User: The target is an HTH cro/C1-type domain-containing protein.

Target sequence: MSSQVRWSDLRDEYVEQAGGEAAFRSEKEQVLAELIGSRLAEIRRQRGLTQQQVADRMGVTKGRISQIERGKISGQDVVARFAVALGGQLHQAIYFDDGNIAAIA

Starting binder: MTFREIFSFLLDLARKDPKALDFLIRFVKLVEKYDLIEKNNGEDSPEAKEAYEELENFLNKVRDRFGTKDPYKPLAKIASKKGKFPIFLEVVA

Folding the sequences together gives this model.
Amino acid sequence: MSSQVRWSDLRDEYVEQAGGEAAFRSEKEQVLAELIGSRLAEIRRQRGLTQQQVADRMGVTKGRISQIERGKISGQDVVARFAVALGGQLHQAIYFDDGNIAAIA
Amino acid sequence: MTFREIFSFLLDLARKDPKALDFLIRFVKLVEKYDLIEKNNGEDSPEAKEAYEELENFLNKVRDRFGTKDPYKPLAKIASKKGKFPIFLEVVA
């Protein structure tokens, strides 16, 4: 039986292709930022809001909202401010394997 | 094909399908969880072994669905063949 290709088998190749551990970490962080931006856009559409309406509520340009939704998320409070503009509130929580959830804020 | 390039193909599909987005978020979080625990506790720690098995169990659903040793090739193929991604997500979710 052939052995499976495991994450550890691929990780070293991805690190080399990226140009080192720091570069690979940056790629993963950028991928996550793009996913968060896409999630924010999905929530905005579900709430029936345009990019212009969110921009007005955040005090930024429509172009800036488009950047955020493509993953150009910089600054500690961008996602939290976006959540407020959507009519919500960003909460942080720790999820444990035993099913317990601990809210942080 | 780099890690980022694979996810760029899949992200374009995910913008049309919330289940694809959920899958990609879960996958990236499992990778980040393992890498952080391995860095902080060492790959032989019980915590790292548990996190690795969680990631590999997720990847095993991909391997089983597509009969492949390399789970990233099926993901890239799905991204290039629109309309197949929702079925894949039901198998691995």
């Amino acid at each position: 039986m052939s052995s499976q290709v495991r994450w550890s088998d691929l990780r070293d190749e991805y690190v080399e292709q990226a140009g080192g551990e720091a570069a690979f970490r940056s790629e993963k962080e950028q991928v996550l930022a793009e996913l968060i931006g896409s999630r924010l856009a999905e929530i905005r559409r579900q709430r029936g809001l345009t990019q212009q309406q969110v921009a007005d509520r955040m005090g930024v340009t429509k172009g800036r909202i488009s950047q955020i939704e493509r993953g150009k998320i910089s600054g500690q409070d961008v996602v939290a401010r976006f959540a407020v503009a959507l009519g919500g509130q960003l909460h942080q929580a720790i999820y444990f394997d035993d099913g317990n959830i601990a809210a942080i804020a | 094909m780099t890690f980022r390039e694979i996810f760029s193909f899949l992200l374009d599909l995910a913008r049309k399908d919330p289940k694809a987005l959920d899958f990609l978020i879960r996958f990236v979080k499992l990778v980040e969880k393992y890498d952080l625990i391995e860095k902080n506790n060492g790959e032989d720690s019980p915590e790292a072994k548990e996190a690795y098995e969680e990631l590999e169990n997720f990847l095993n659903k991909v391997r089983d669905r597509f009969g492949t040793k390399d789970p990233y090739k099926p993901l890239a193929k799905i991204a290039s063949k629109k309309g197949k991604f929702p079925i894949f997500l039901e198998v691995v979710a």

Expert: All structures and outcomes here are computed predictions, not measurements, and real binding may differ.

User: What happens on swapping the binder's leucine 21 to tyrosine, in helix 2?

Expert: The swap is predicted to destabilize the complex. Leu21 rests against the target's Ser38 and Arg39, whereas the variant has no reliable placement. The larger ring may not fit there. The starting design remains the reference, on which swaps are made until one improves it.

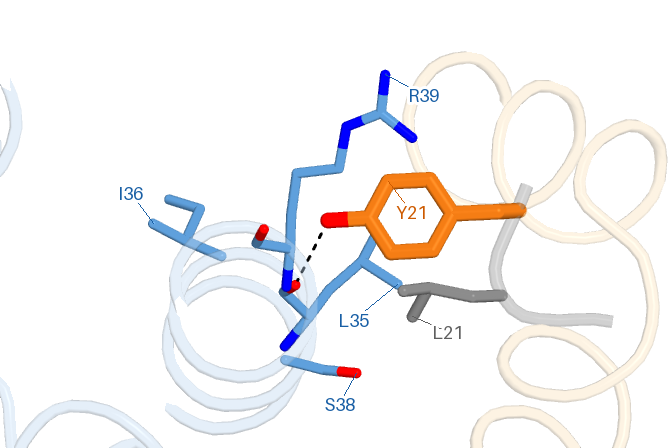
Leucine 21 to tyrosine, with the old side chain gray, the new one orange, and target Leu35, Ile36, Ser38 and Arg39 blue. Here and below, any dashes link polar atoms that lie close in one sampled model; a bond that most other predictions lack is treated as absent in the text.

User: What about lysine 69 to leucine, in a binder loop?

Expert: That gives a poorer predicted binder. Lys69 hydrogen-bonds to target Ser2, touches Ser3 and Gln4, and pairs backbones with Val5. The variant's position is uncertain, but a purely nonpolar side chain probably suits this mostly polar stretch less well.

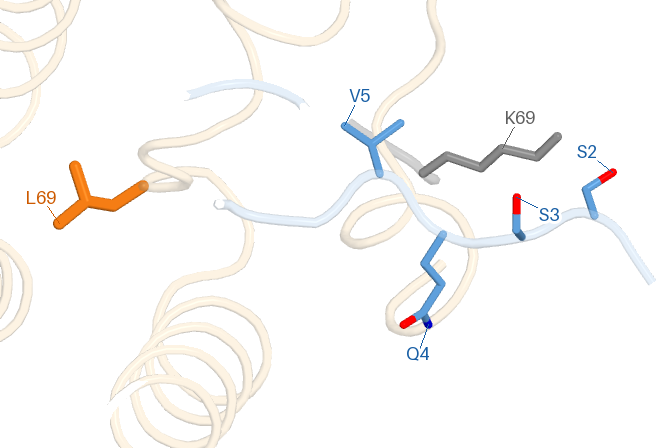
Lysine 69 to leucine, overlaid on the reference pose, with target Ser2, Ser3, Gln4 and Val5.

User: And glutamate 56 to leucine, in helix 3?

Expert: It is predicted to be deleterious. Glu56 forms a salt bridge with target Arg6 and a hydrogen bond to the backbone of target Trp7. Leucine's side chain can do neither, which may be why no clear binding arrangement emerges.

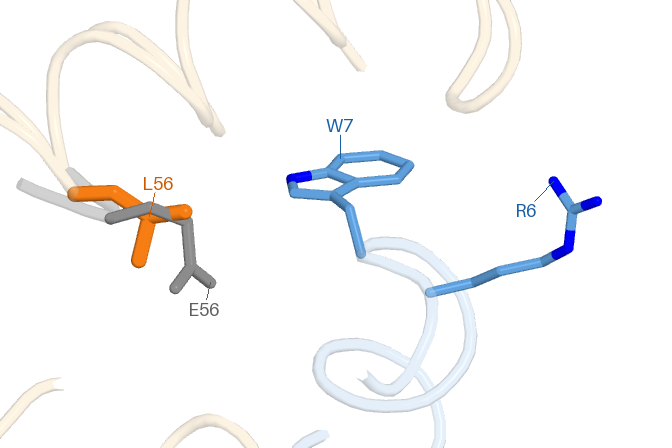
Glutamate 56 to leucine beside target Arg6 and Trp7.

User: How does a round combining tyrosine 34 to phenylalanine, aspartate 35 to alanine and aspartate 70 to proline fare?

Expert: This variant is predicted to bind more weakly. In binder helix 2, Tyr34 touches target Trp7, and Asp35 forms salt bridges with target Arg11 and Lys28. The binder's loop residue Asp70 meets target Val5. Losing the bridges could matter, but with simultaneous swaps and no dependable pose, none can be singled out.

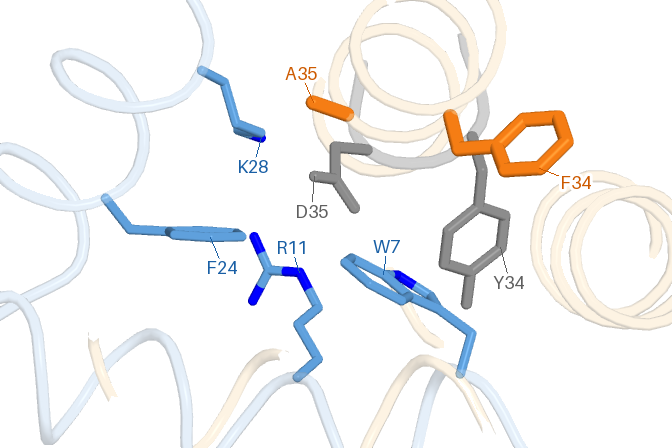
Aspartate 35 to alanine and tyrosine 34 to phenylalanine, overlaid on the reference pose, with target Trp7, Arg11, Phe24 and Lys28.

User: What does glutamate 56 to methionine do?

Expert: It is predicted to destabilize the complex, and the new contacts are uncertain. Methionine is long and flexible like glutamate but lacks the carboxylate that suits target Arg6 and the Trp7 backbone. Reach alone seems insufficient.

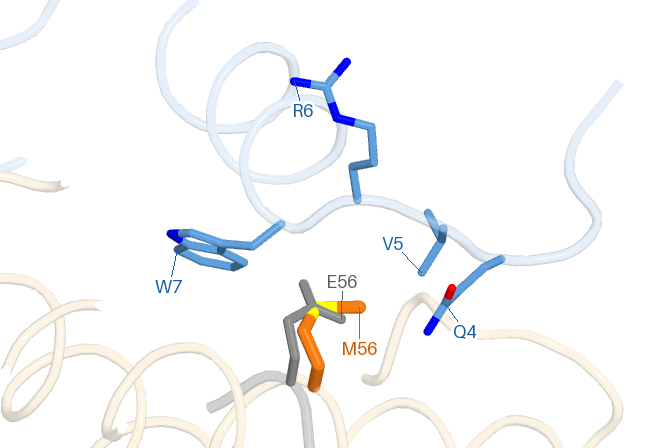
Glutamate 56 to methionine near target Gln4, Val5, Arg6 and Trp7.

User: And tyrosine 72 to glutamine, in helix 4?

Expert: Weaker binding is predicted. Tyr72 lies against target Trp7 and Leu10, and the smaller, polar glutamine probably covers these hydrophobic side chains poorly. The variant cannot be placed with confidence, and the starting design is still the reference.

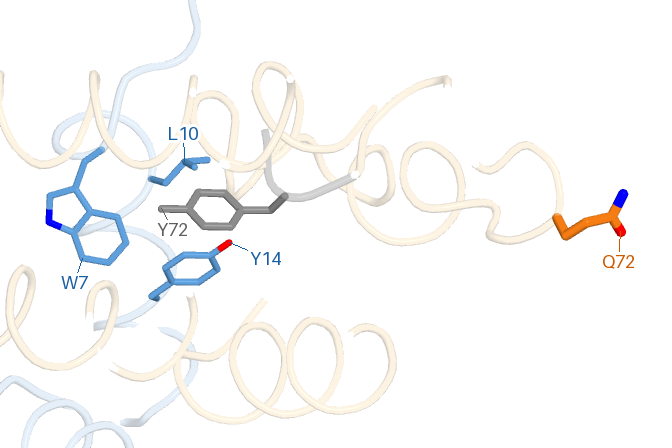
Tyrosine 72 to glutamine, overlaid on the reference pose, with target Trp7, Leu10 and Tyr14.

User: What about arginine 4 to leucine, in helix 1?

Expert: This is predicted to stabilize the complex and becomes the reference. Leu4 gives up arginine's salt bridge with target Glu34, still touches Glu27, Gln30 and Val31, and hydrogen-bonds to Glu27 through its own backbone. Binder Ser8 now hydrogen-bonds to target Glu34, and binder Thr2 meets target Gln17.

Binder Lys39 no longer sits near the like-charged target Arg25, although binder Leu24 and Tyr72 lose touch with target Leu35 and Trp7, respectively. A compact nonpolar side chain may help helix 1 settle against the target.

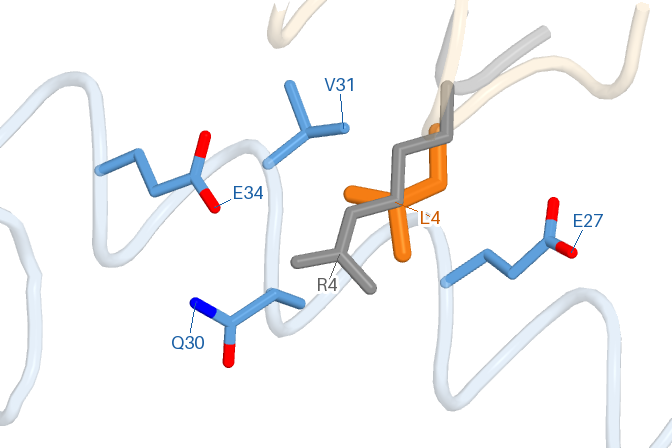
Arginine 4 to leucine among target Glu27, Gln30, Val31 and Glu34.

User: And phenylalanine 7 to methionine, in the same helix?

Expert: The variant is predicted to bind more tightly, so the swap is kept. Both side chains contact target Val31, so the contacts do not explain the gain. Flexible methionine may simply fit more comfortably than a rigid ring.

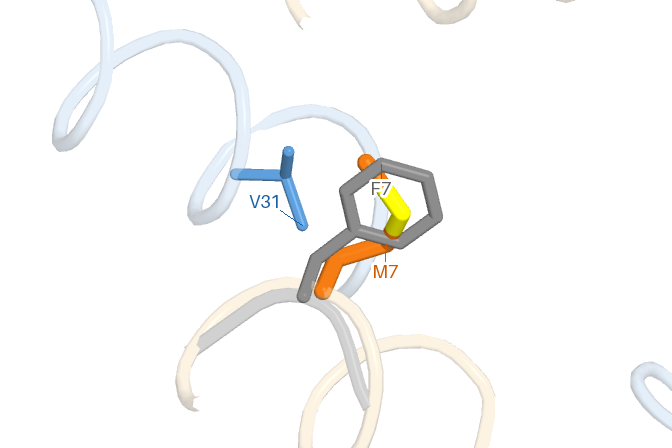
Phenylalanine 7 to methionine beside target Val31.

User: How does leucine 55 to isoleucine, in helix 3, compare?

Expert: It is a poorer predicted binder, and Leu55 stays. Either residue touches target Trp7, but binder Lys69 loses contact with target Ser3. Isoleucine branches closer to the backbone, which might disturb the fit around the tryptophan.

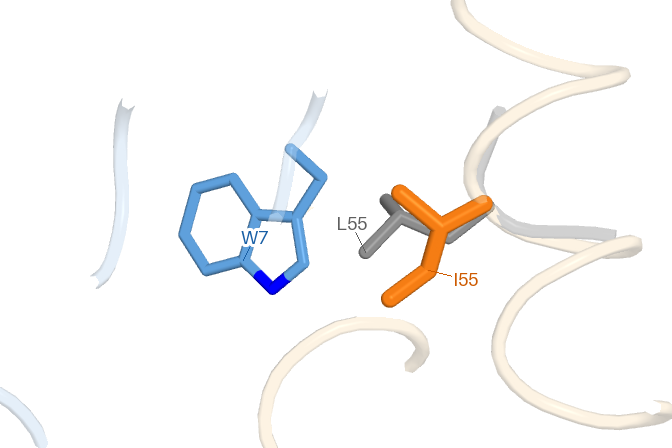
Leucine 55 to isoleucine beside target Trp7.

User: What about aspartate 35 to tryptophan, glutamate 56 to tyrosine and lysine 73 to proline together?

Expert: This round is predicted to be strongly deleterious and is dropped. It removes the charge pairing Asp35 with target Arg11 and Lys28, along with the glutamate that bonds to the target's Trp7 backbone. Binder Lys73 has no lasting target contact, but proline could distort helix 4. No trustworthy pose emerges, and these possible causes cannot be separated.

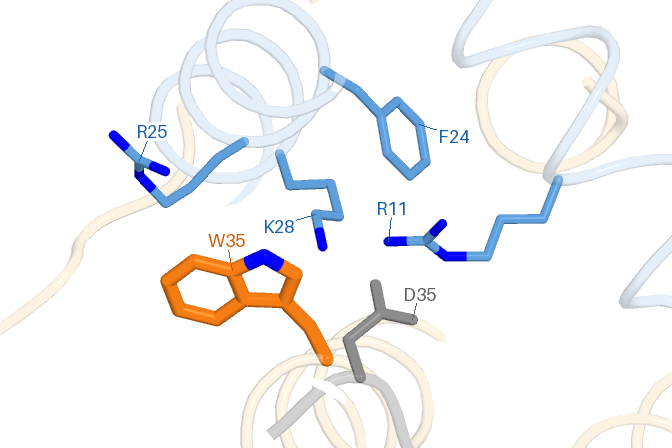
Aspartate 35 to tryptophan, overlaid on the reference pose, with target Arg11, Phe24, Arg25 and Lys28.

User: And leucine 11 to isoleucine, in helix 1?

Expert: The swap is predicted to be beneficial and joins the reference. Ile11 keeps leucine's contacts with target Glu34 and Leu35, while binder Arg15 gains a hydrogen bond to the backbone of target Glu69. The altered branching may subtly adjust how the helix sits.

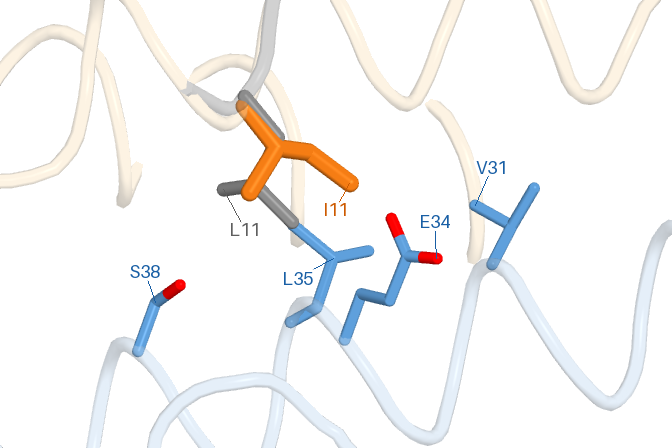
Leucine 11 to isoleucine near target Val31, Glu34, Leu35 and Ser38.

User: What does phenylalanine 3 to aspartate do in that helix?

Expert: Far weaker binding is predicted, so Phe3 stays. Its ring nestles among target Tyr14, Phe24, Lys28 and Val31. The variant has no convincing placement, plausibly because a short, charged side chain leaves this largely hydrophobic pocket unfilled and is costly to bury.

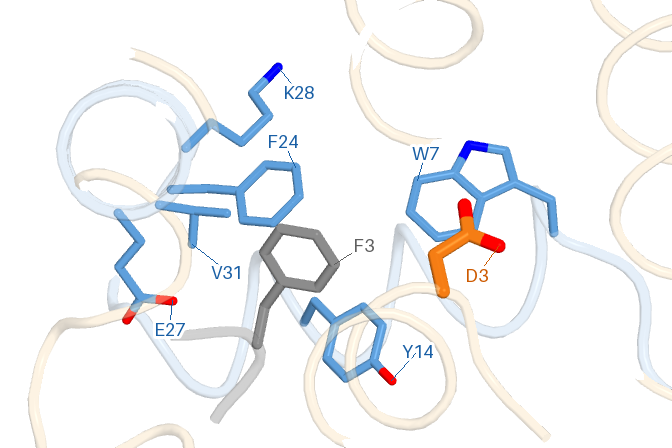
Phenylalanine 3 to aspartate, overlaid on the reference pose, with target Trp7, Tyr14, Phe24, Glu27, Lys28 and Val31.

User: How about phenylalanine 85 to lysine, in helix 5?

Expert: It is predicted to be neutral and is not kept. Neither residue consistently touches the target. Hydrogen bonds appear from binder Tyr52 to target Ser8 and from binder Asn60 to target Gln4, without evident benefit.

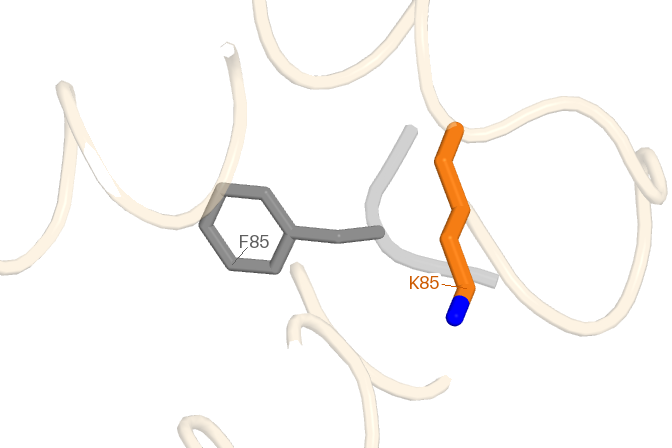
Phenylalanine 85 to lysine, with the old binder overlaid on the new pose and no target residue close enough to draw.

User: And leucine 36 to arginine, in helix 2?

Expert: Predicted binding is about the same, so the reference stands. Leu36 makes no persistent target contact, while Arg36 forms a salt bridge with target Asp97. Such a peripheral pair may add little because water competes for both charges.

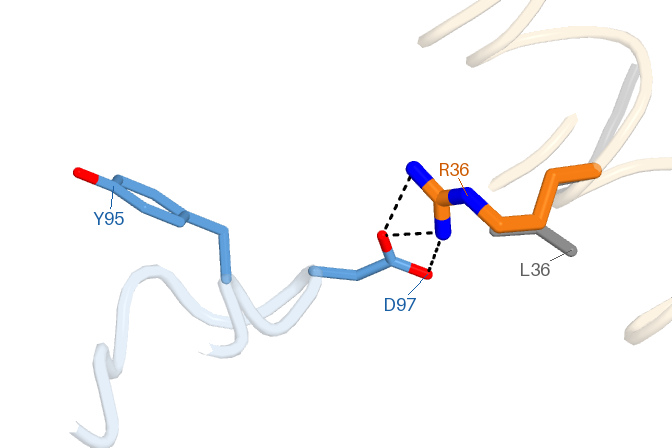
Leucine 36 to arginine near target Tyr95 and Asp97.

User: What about aspartate 22 to asparagine, also in helix 2?

Expert: This is predicted to be neutral, and Asp22 stays. Its salt bridge with target Arg39 becomes a hydrogen bond, suggesting that an uncharged polar partner suffices. Elsewhere, binder Tyr52 gains a hydrogen bond to target Ser8, while binder Tyr34 and Asp35 lose packing against target Trp7 and Arg11, respectively.

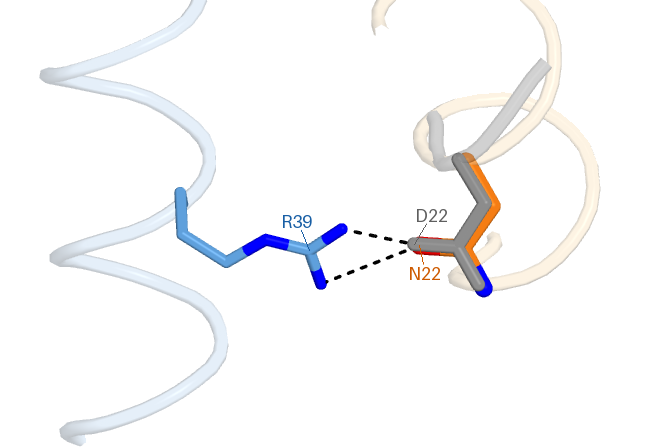
Aspartate 22 to asparagine beside target Arg39.

User: And leucine 36 to phenylalanine?

Expert: The complex's predicted stability hardly changes, and the swap is set aside. Like leucine, the ring finds no regular target partner. Binder Asp35 loses packing against target Arg11, and binder Tyr52 its hydrogen bond to the target's Trp7 backbone, apparently at little cost.

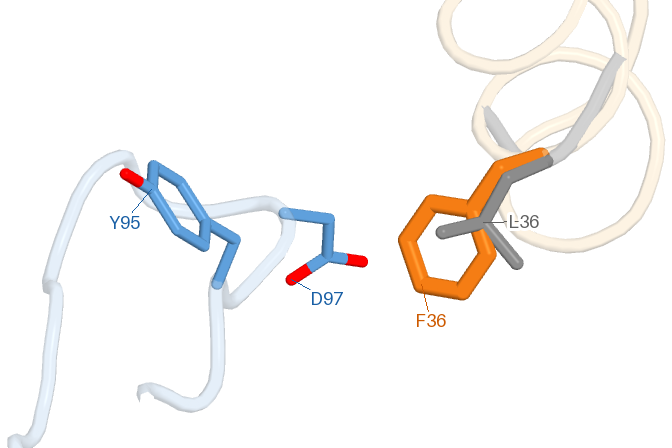
Leucine 36 to phenylalanine near target Tyr95 and Asp97.

User: What happens with glutamate 56 to aspartate?

Expert: It is predicted to bind more weakly, so Glu56 stays. Asp56 loses the hydrogen bond to the target's Trp7 backbone and only grazes Val5 and Arg6. Binder Arg63 gains contact with target Val5, but binder Tyr52 loses its packing against target Trp7 and its bonds to the Trp7 and Ser8 backbones. Taken with leucine and methionine, this suggests the position needs both the carboxylate and glutamate's length.

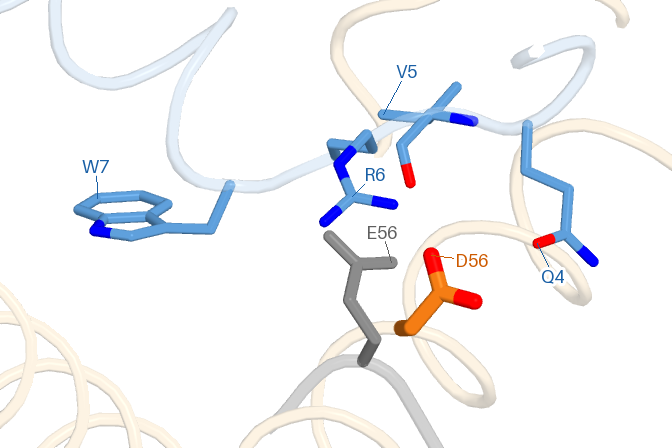
Glutamate 56 to aspartate near target Gln4, Val5, Arg6 and Trp7.

User: How about tyrosine 52 to glutamate, lysine 84 to asparagine and proline 86 to tyrosine together?

Expert: The combination is a better predicted binder and becomes the reference. In helix 3, Tyr52 lies along target Arg6, Trp7 and Ser8. Glu52 gives up the Trp7 contacts, keeps the bond to Ser8's backbone, and adds a hydrogen bond to its side chain and a salt bridge with Arg6.

Binder Glu53 also pairs with target Arg6, while target Trp7 gains packing from binder Phe3 and a hydrogen bond from binder Asp35. Positions 84, in a loop, and 86, in helix 5, have no sustained target contact before or after. Added negative charge around Arg6 is a plausible explanation, but no variant isolates it.

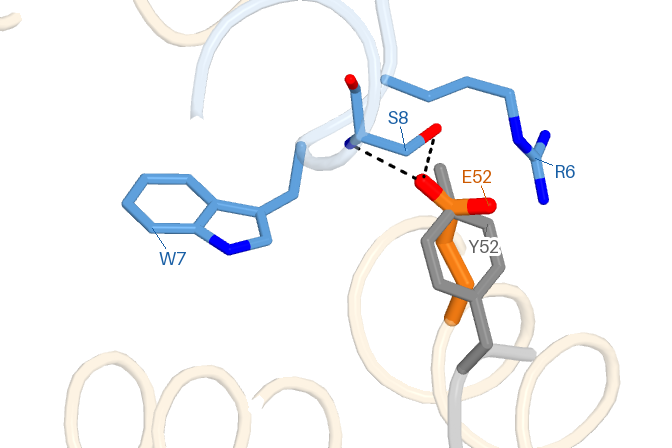
Tyrosine 52 to glutamate beside target Arg6, Trp7 and Ser8.

User: Which design comes out best overall?

Expert: The current reference, which is predicted to bind far more tightly than the start and has a confidently modelled interface. It carries Leu4, Met7, Ile11, Glu52, Asn84 and Tyr86.

Final binder: MTFLEIMSFLIDLARKDPKALDFLIRFVKLVEKYDLIEKNNGEDSPEAKEAEEELENFLNKVRDRFGTKDPYKPLAKIASKKGNFYIFLEVVA

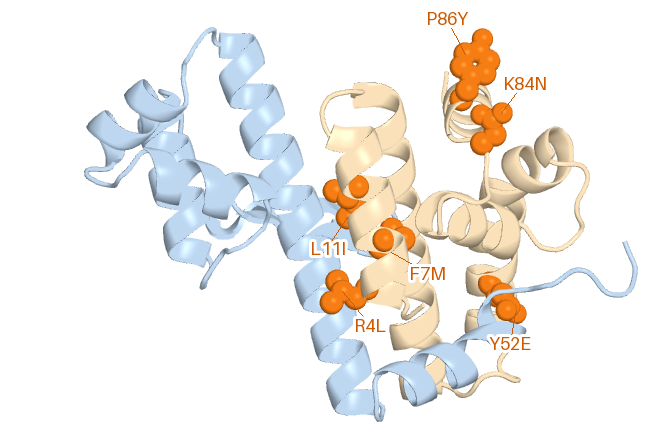
The whole final complex, with the target pale blue, the binder pale orange and side chains that differ from the start as orange spheres.

User: What does this target want from a binder?

Expert: The predictions favor a hydrophobic face on binder helix 1. Phe3 fills the pocket formed by target Trp7, Tyr14, Phe24, Lys28 and Val31, while binder Leu4, Met7 and Ile11 follow the target helix from Glu27 to Leu35. They also favor leucine at binder position 21, against target Ser38 and Arg39, and binder Leu55 and Tyr72 around target Trp7. Shape appears to matter, since leucine to isoleucine helps at 11 but hurts at 55.

Around this core, they favor acidic partners for the target's basic residues and exposed backbone. Binder Glu56 reaches the target's Trp7 backbone. With support only from combined swaps, binder Asp35 suits target Arg11 and Lys28, and binder Glu52 suits target Arg6. Lysine is preferred to leucine at binder position 69, beside the target's N-terminal loop, whereas positions 22, 36 and 85 tolerate the swaps tried.

The predictions argue against putting a charge in Phe3's pocket, enlarging Leu21 to tyrosine, trading Tyr72's ring for glutamine, and shortening Glu56 or removing its carboxylate.